# Shaping a nanobody against a Nakamurella exonuclease

The target, an exonuclease from Nakamurella or possibly one domain of it: MRADLPGARTRAEQFDQAVLDAAAEMELRWPKDIASIDFAVDDVPPVPAGPIVPHQDIVLDGGVPLTRFTPPGVDSRGRATRARIVVYRRPLELRAGDSGDLADLVAEVLAEQISAVLGGGDAG

The starting nanobody: QVQLVESGGGLVRPGGSLRLSCAASGSIFDIYSMGWYRQAPGKQRELVARIKNDGSTNYADSVKGRFTISRDNAKNAVYLQMNSLKPEDTAVYYCNAFIRNGRLETYWGQGTQVTVSS

Here is the predicted structure of the unmutated complex.
Amino acid sequence: MRADLPGARTRAEQFDQAVLDAAAEMELRWPKDIASIDFAVDDVPPVPAGPIVPHQDIVLDGGVPLTRFTPPGVDSRGRATRARIVVYRRPLELRAGDSGDLADLVAEVLAEQISAVLGGGDAG
Amino acid sequence: QVQLVESGGGLVRPGGSLRLSCAASGSIFDIYSMGWYRQAPGKQRELVARIKNDGSTNYADSVKGRFTISRDNAKNAVYLQMNSLKPEDTAVYYCNAFIRNGRLETYWGQGTQVTVSS
């Protein structure tokens, strides 16, 4: 593993670090559940075929996905897959101001996503 | 593509030692953190130890003072030195990493069995 230089980060690296820090914070809040959830970062959400309907598996702002949860399942080869949250970088960067605002926003949105999926459909 | 390969598991008597290794292989990538989780039969997977790219470490309370995580940047490897092993340490140990290879995402190894038994 190659150590990065302290303090010398690109914006994408800063975003990735915010996600890691938020994931660590979520592990403190939901220690049993976070070990079962994988994380990824994509730059942009997929282009939808039509309007996205609000759902517990997606955190939306103004119709734009900020995060997306995929439940555990089975892939096309019959192998078990783990639960996953994808965090979308550009929508969150556009909504944040400085890097301190970005870290807070990422943590808030990630907490919202996890709460939604663990709380499972309130009054339907 | 990036793969995590674990080794070093086995059968050991209580009080014994084992050293787990995990190496990341593949093309050019950035490793942000690496760690070890474990899962005993009938229990949930739990964090054992993690080391970040700045060298900072985090340990589960149940292993503090007995286990030491370390990394070798030249080999893209992480190690878990496990001393004073107890039957309660029996589990499958999984290497975990957050790696940027085009995108940041979680990676897991296949797991290596550690059995501590008389």

The target's site pairs a helix, bearing Asp16 and Leu20, with a strand running from Asp38 to Asp42. Numbering is sequential along each chain, not by an antibody scheme. Every structure and binding effect here is a model's estimate, never a measurement. Each step alters the template, the best design so far.

## CDR3 between helix and strand

What do Phe98 to Tyr and Glu105 to Gln do to binding? The binder's Phe98 rests on the target's Leu20 and Phe39, while Glu105 lies against Ala40 and forms a salt bridge with Arg84.

They enhance predicted binding, and this becomes the template. Tyr98 keeps both hydrophobic partners, while Gln105 only grazes Phe39, Ala40 and Arg84. The contacts do not explain the gain.

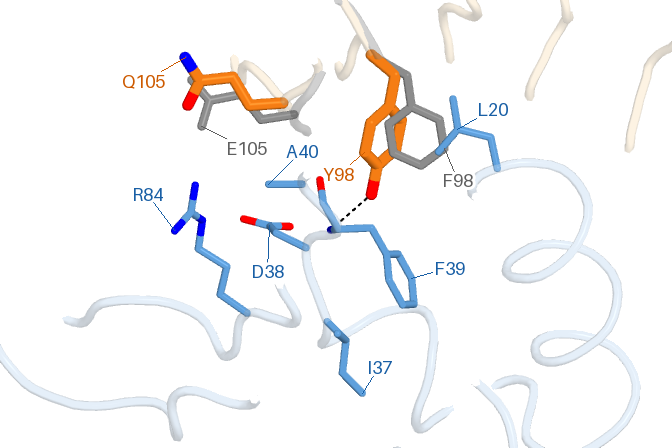
Phe98 to Tyr and Glu105 to Gln near the target's Leu20, Phe39 and Arg84, with old side chains gray, new ones orange and target residues blue. Only one of the repeated predictions is pictured each time, with dashes for its possible hydrogen bonds; the description keeps to bonds found in a majority of the models.

Suppose we introduce Ile51 to Asn and Tyr98 to Glu. Ile51 just brushes the target's Met1, and Tyr98 covers Leu20 and Phe39. What happens?

Binding would probably weaken sharply, and the model finds no reliable pose. A charge against hydrophobic side chains is a plausible cause, though Asn51 may contribute.

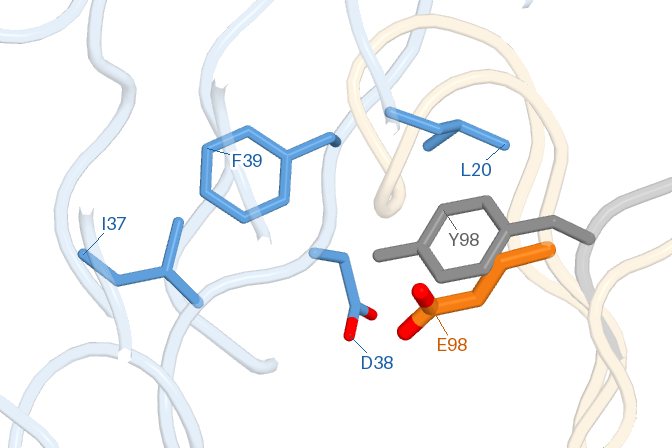
Tyr98 to Glu, laid onto the template's pose, beside the target's Leu20 and Phe39.

Ile31 touches the target's Met1, and Thr106 its Asp38. With Ile31 to Trp and Thr106 to Lys, is the complex more or less stable?

Far less stable, by prediction, with no dependable placement. Lysine might seem to suit Asp38, but threonine's branched shape favors a strand, and tryptophan may crowd CDR1.

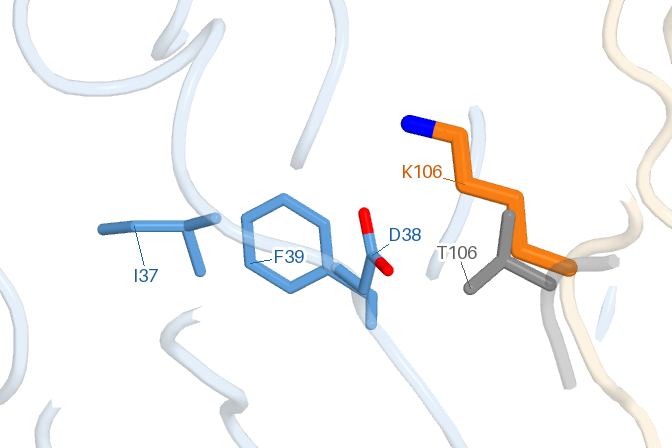
Thr106 to Lys beside the target's Ile37, Asp38 and Phe39.

Do Arg100 to Met and Leu104 to Met make a stronger binder or a weaker one? Arg100 forms a salt bridge with the target's Asp16. Leu104 nestles against Asp16, Leu20 and Val41, and its backbone hydrogen-bonds to Val41's.

A much weaker one is predicted, and its pose is uncertain. Methionine offers neither arginine's charge nor leucine's branched shape, and either loss could matter.

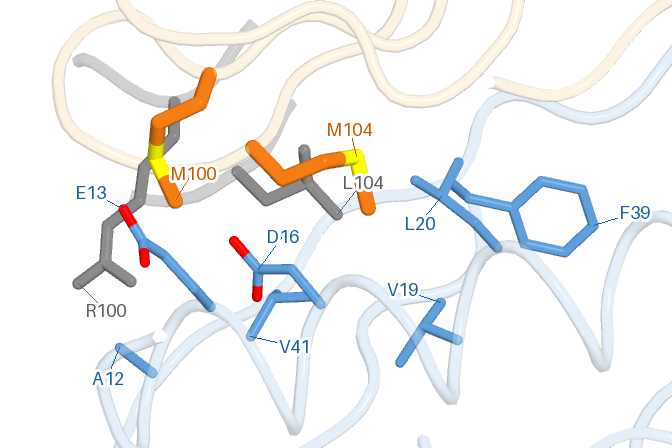
Arg100 to Met and Leu104 to Met near the target's Asp16, Leu20 and Val41.

## The CDR1 edge and the CDR3 core

Asp30 pairs with the target's Arg2 but sits near the like-charged Glu13, and Tyr98 lies on Leu20 and Phe39. Asp30 to Ser with Tyr98 to Phe makes a better binder: agree or disagree?

Disagree; it is expected to bind worse. Phe98 keeps its packing and adds Ala23, but Ser30 holds no steady contact and Ile31 leaves Met1. The lost salt bridge or the lost hydroxyl may be responsible.

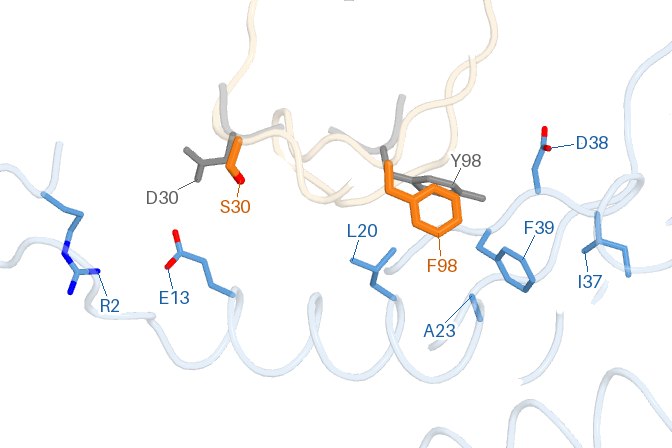
Asp30 to Ser and Tyr98 to Phe with the target's Arg2, Glu13, Leu20 and Phe39.

How do Tyr98 to Met and Leu104 to Ile affect binding? Both original residues touch the target's Leu20, with Tyr98 also on Phe39 and Leu104 on Asp16 and Val41.

They severely impair predicted binding, leaving no trustworthy pose. Both replacements are hydrophobic, so shape probably matters here too.

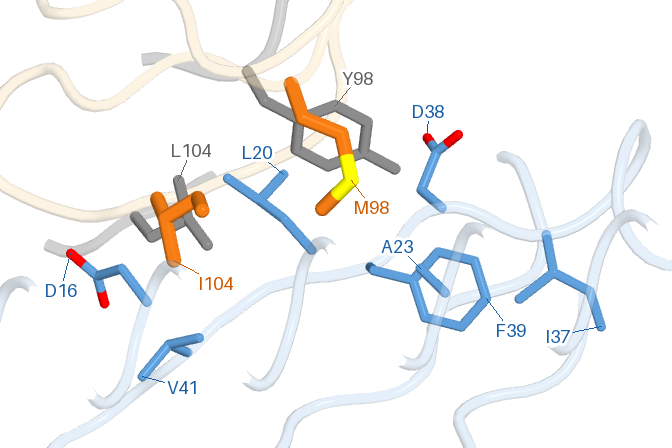
Tyr98 to Met and Leu104 to Ile around the target's Leu20, Phe39 and Val41.

Suppose we try Tyr98 to Phe, over the target's Leu20 and Phe39, with Arg100 to Tyr, at the Asp16 salt bridge. What follows?

Binding would likely fall steeply, and the model cannot settle on a pose. Phe98 still docks when paired with Ser30, so suspicion falls on losing arginine's charge.

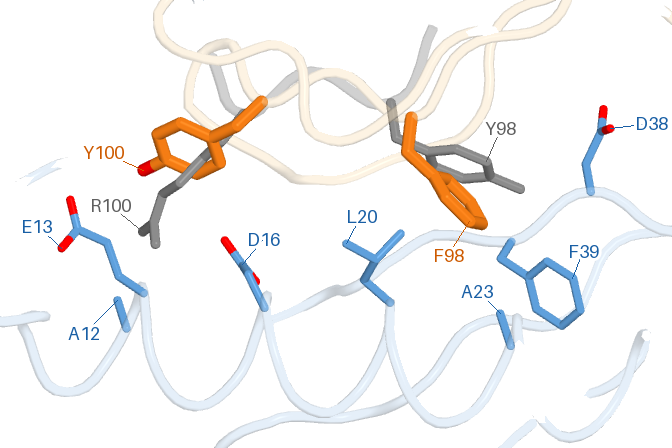
Tyr98 to Phe and Arg100 to Tyr near the target's Asp16, Leu20 and Phe39.

Asp30 and Arg100 pair with the target's Arg2 and Asp16, respectively. Would Asp30 to Glu and Arg100 to Asp stabilize the complex or destabilize it?

The modelled complex is far less stable, with no convincing arrangement. Glu30 preserves a charge, whereas Asp100 reverses one and would presumably repel Asp16.

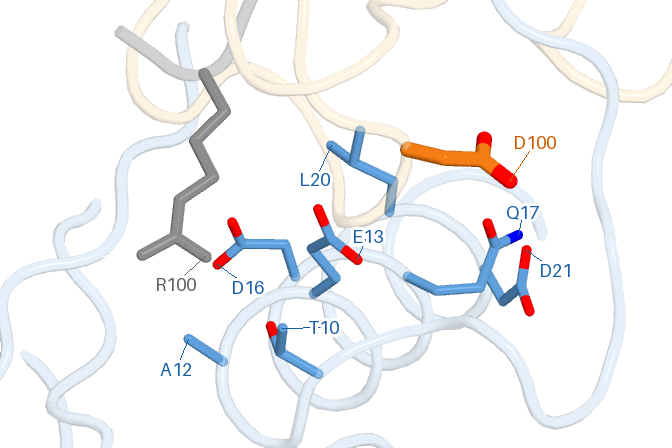
Arg100 to Asp, laid onto the template's pose, near the target's Glu13 and Asp16.

## CDR2 and CDR1 along the helix

Lys52 forms a salt bridge with the target's Asp21. Is the Lys52 to Asn variant stronger or weaker than the template?

Neither; predicted binding is about equal, and the template stays. Asn52 makes no lasting contact, and Ile31 slips off Met1. The bridge seems to be worth little, perhaps because water competes for both charges.

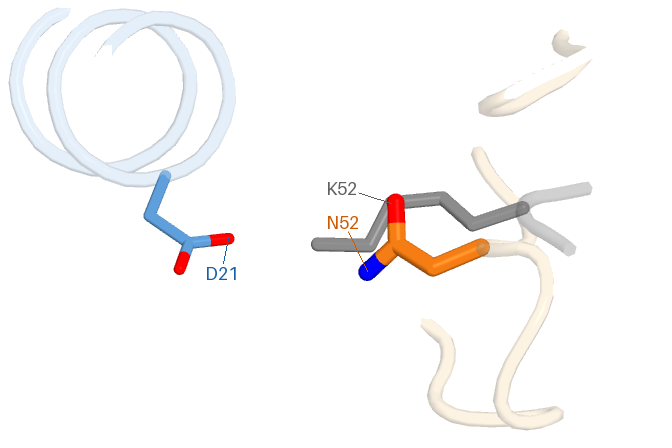
Lys52 to Asn beside the target's Asp21.

Tyr32 leans on the target's Leu20. Would you agree that Tyr32 to Gly makes a better binder?

Agree; it is predicted to bind better and becomes the template. Gly32 hardly reaches Leu20, and the pose shifts. The binder's Arg50 gains packing and a salt bridge with Glu27, and Gln105 hydrogen-bonds to Arg84. Asp30 leaves the like-charged Glu13, and Ile31 loses Met1. Removing the ring may let the nanobody seat more favorably.

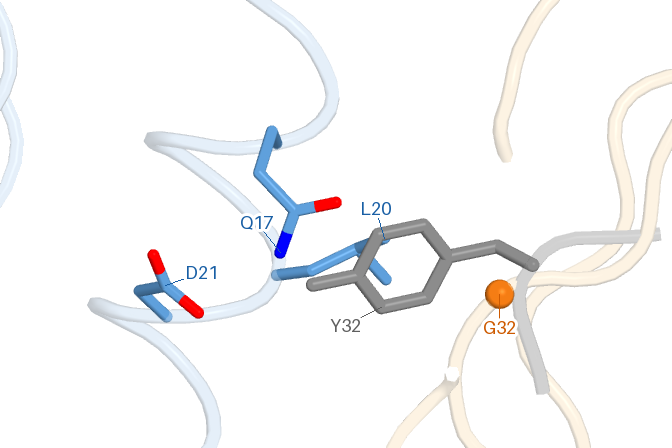
Tyr32 to Gly near the target's Gln17, Leu20 and Asp21.

## The paired strand and the Leu20 patch

What do Gln105 to Trp and Thr106 to Trp do to binding? Gln105 touches the target's Ala40 and hydrogen-bonds to Arg84. Thr106 rests on Asp38 and hydrogen-bonds to Phe39's backbone through both its own backbone and its side chain.

They greatly impair computed binding, and no clear pose emerges. Two bulky rings probably disrupt the close pairing of strands.

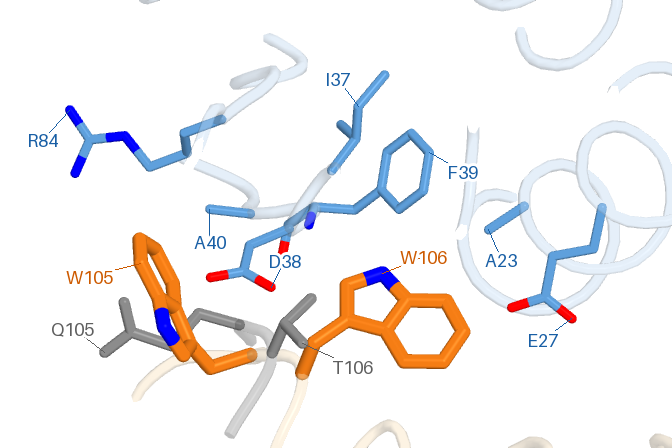
Gln105 to Trp and Thr106 to Trp along the target's Asp38, Phe39, Ala40 and Arg84.

Suppose we make Leu104 to Tyr and Thr106 to Val, where the binder's backbone bonds to the target's Val41 and Phe39. What happens?

Binding would probably be far weaker, with the pose unresolved. Valine mimics threonine's shape but lacks its hydroxyl, and tyrosine may overfill leucine's niche.

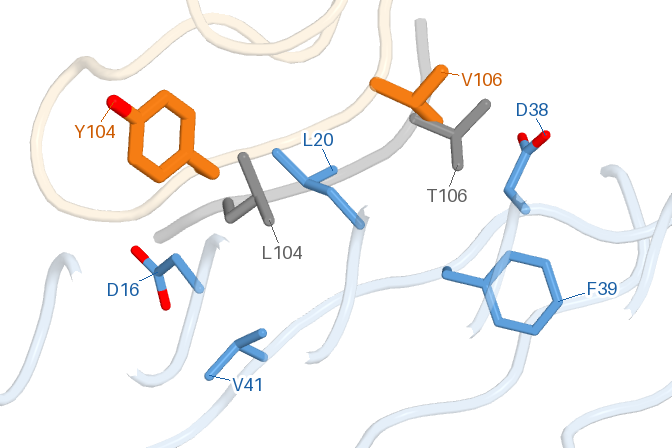
Leu104 to Tyr and Thr106 to Val against the target's Leu20, Phe39 and Val41.

Arg50 lies against the target's Glu27 in a salt bridge, and Tyr98 now spans Leu20, Ala23 and Phe39. Do Arg50 to Lys and Tyr98 to Glu leave the complex more or less stable?

Much less stable, the model predicts. Lys50 keeps the bridge without the packing, and Glu98 retains only Leu20. As with the earlier Glu98 variant, a charge seems ill suited to this patch.

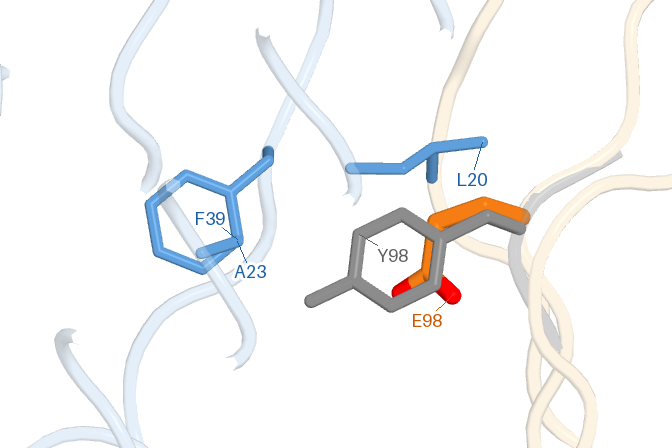
Tyr98 to Glu beside the target's Leu20, Ala23 and Phe39.

Gly32 skims the target's Leu20, and Leu104 sits among Asp16, Leu20 and Val41. Do Gly32 to Leu and Leu104 to His give a stronger or a weaker binder?

A far weaker one is expected, without a credible pose. Leu32 restores bulk where removing it helps, and histidine is polar for this niche.

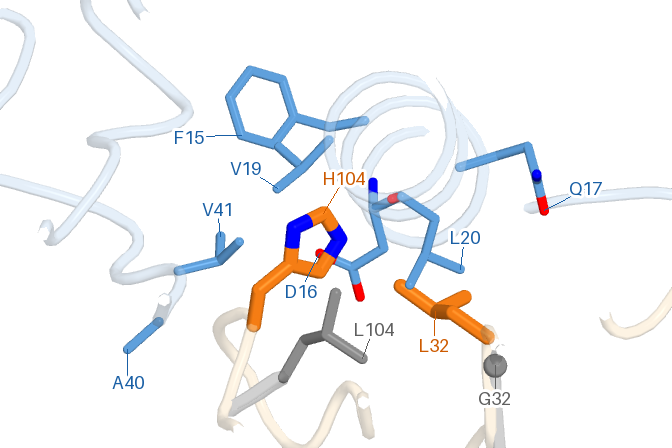
Gly32 to Leu and Leu104 to His, laid onto the template's pose, near the target's Asp16, Leu20 and Val41.

Phe29 has no consistent target contact, while Tyr98 covers Leu20, Ala23 and Phe39. Phe29 to Glu with Tyr98 to Trp makes a better binder: agree or disagree?

Agree; predicted binding improves, and both substitutions are kept. Glu29 also stays clear of the target, while Trp98 adds Val19 to its partners. Elsewhere, the binder's Gln44 hydrogen-bonds to Asp33, Leu47 makes a backbone bond with Pro31, and Asn58 meets Leu28, though Thr106 loses its packing on Asp38. The larger ring plausibly fills the patch better, but its effect cannot be separated from Glu29's.

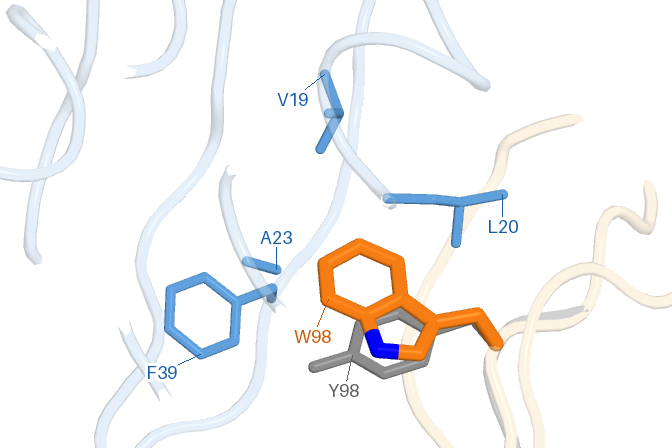
Tyr98 to Trp against the target's Val19, Leu20, Ala23 and Phe39.

## What this target wants from a binder

The best design carries Glu29, Gly32, Trp98 and Gln105. It is predicted to bind far better than the start, with a confidently modelled interface.

Its sequence: QVQLVESGGGLVRPGGSLRLSCAASGSIEDIGSMGWYRQAPGKQRELVARIKNDGSTNYADSVKGRFTISRDNAKNAVYLQMNSLKPEDTAVYYCNAWIRNGRLQTYWGQGTQVTVSS

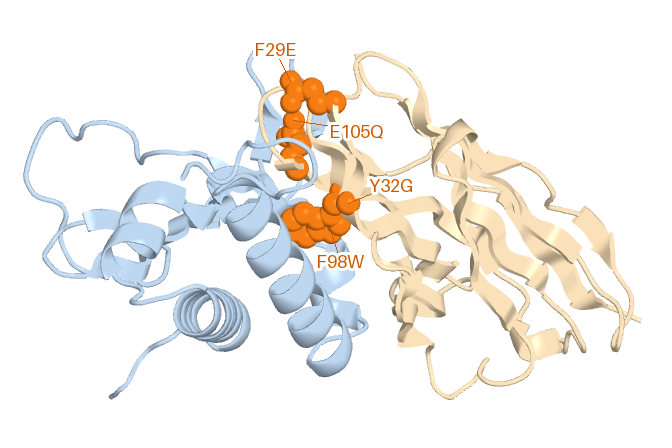
The final complex, with the target pale blue, the binder pale orange and side chains that differ from the start as orange spheres.

The predictions favor a large aromatic at binder position 98, over the target's Leu20 and Phe39, and a positive charge at 100, facing Asp16. They favor a CDR3 that pairs with the target's strand, with leucine at 104 and threonine at 106 to supply a hydroxyl. Glycine at 32 appears to let Arg50 reach the target's Glu27, while Lys52's salt bridge looks dispensable.

They disfavor acids at 98 or 100, bulk at 32 or 105–106, and even mild replacements of Leu104. Most of these warnings come from paired substitutions, so the blame on any one position remains an inference.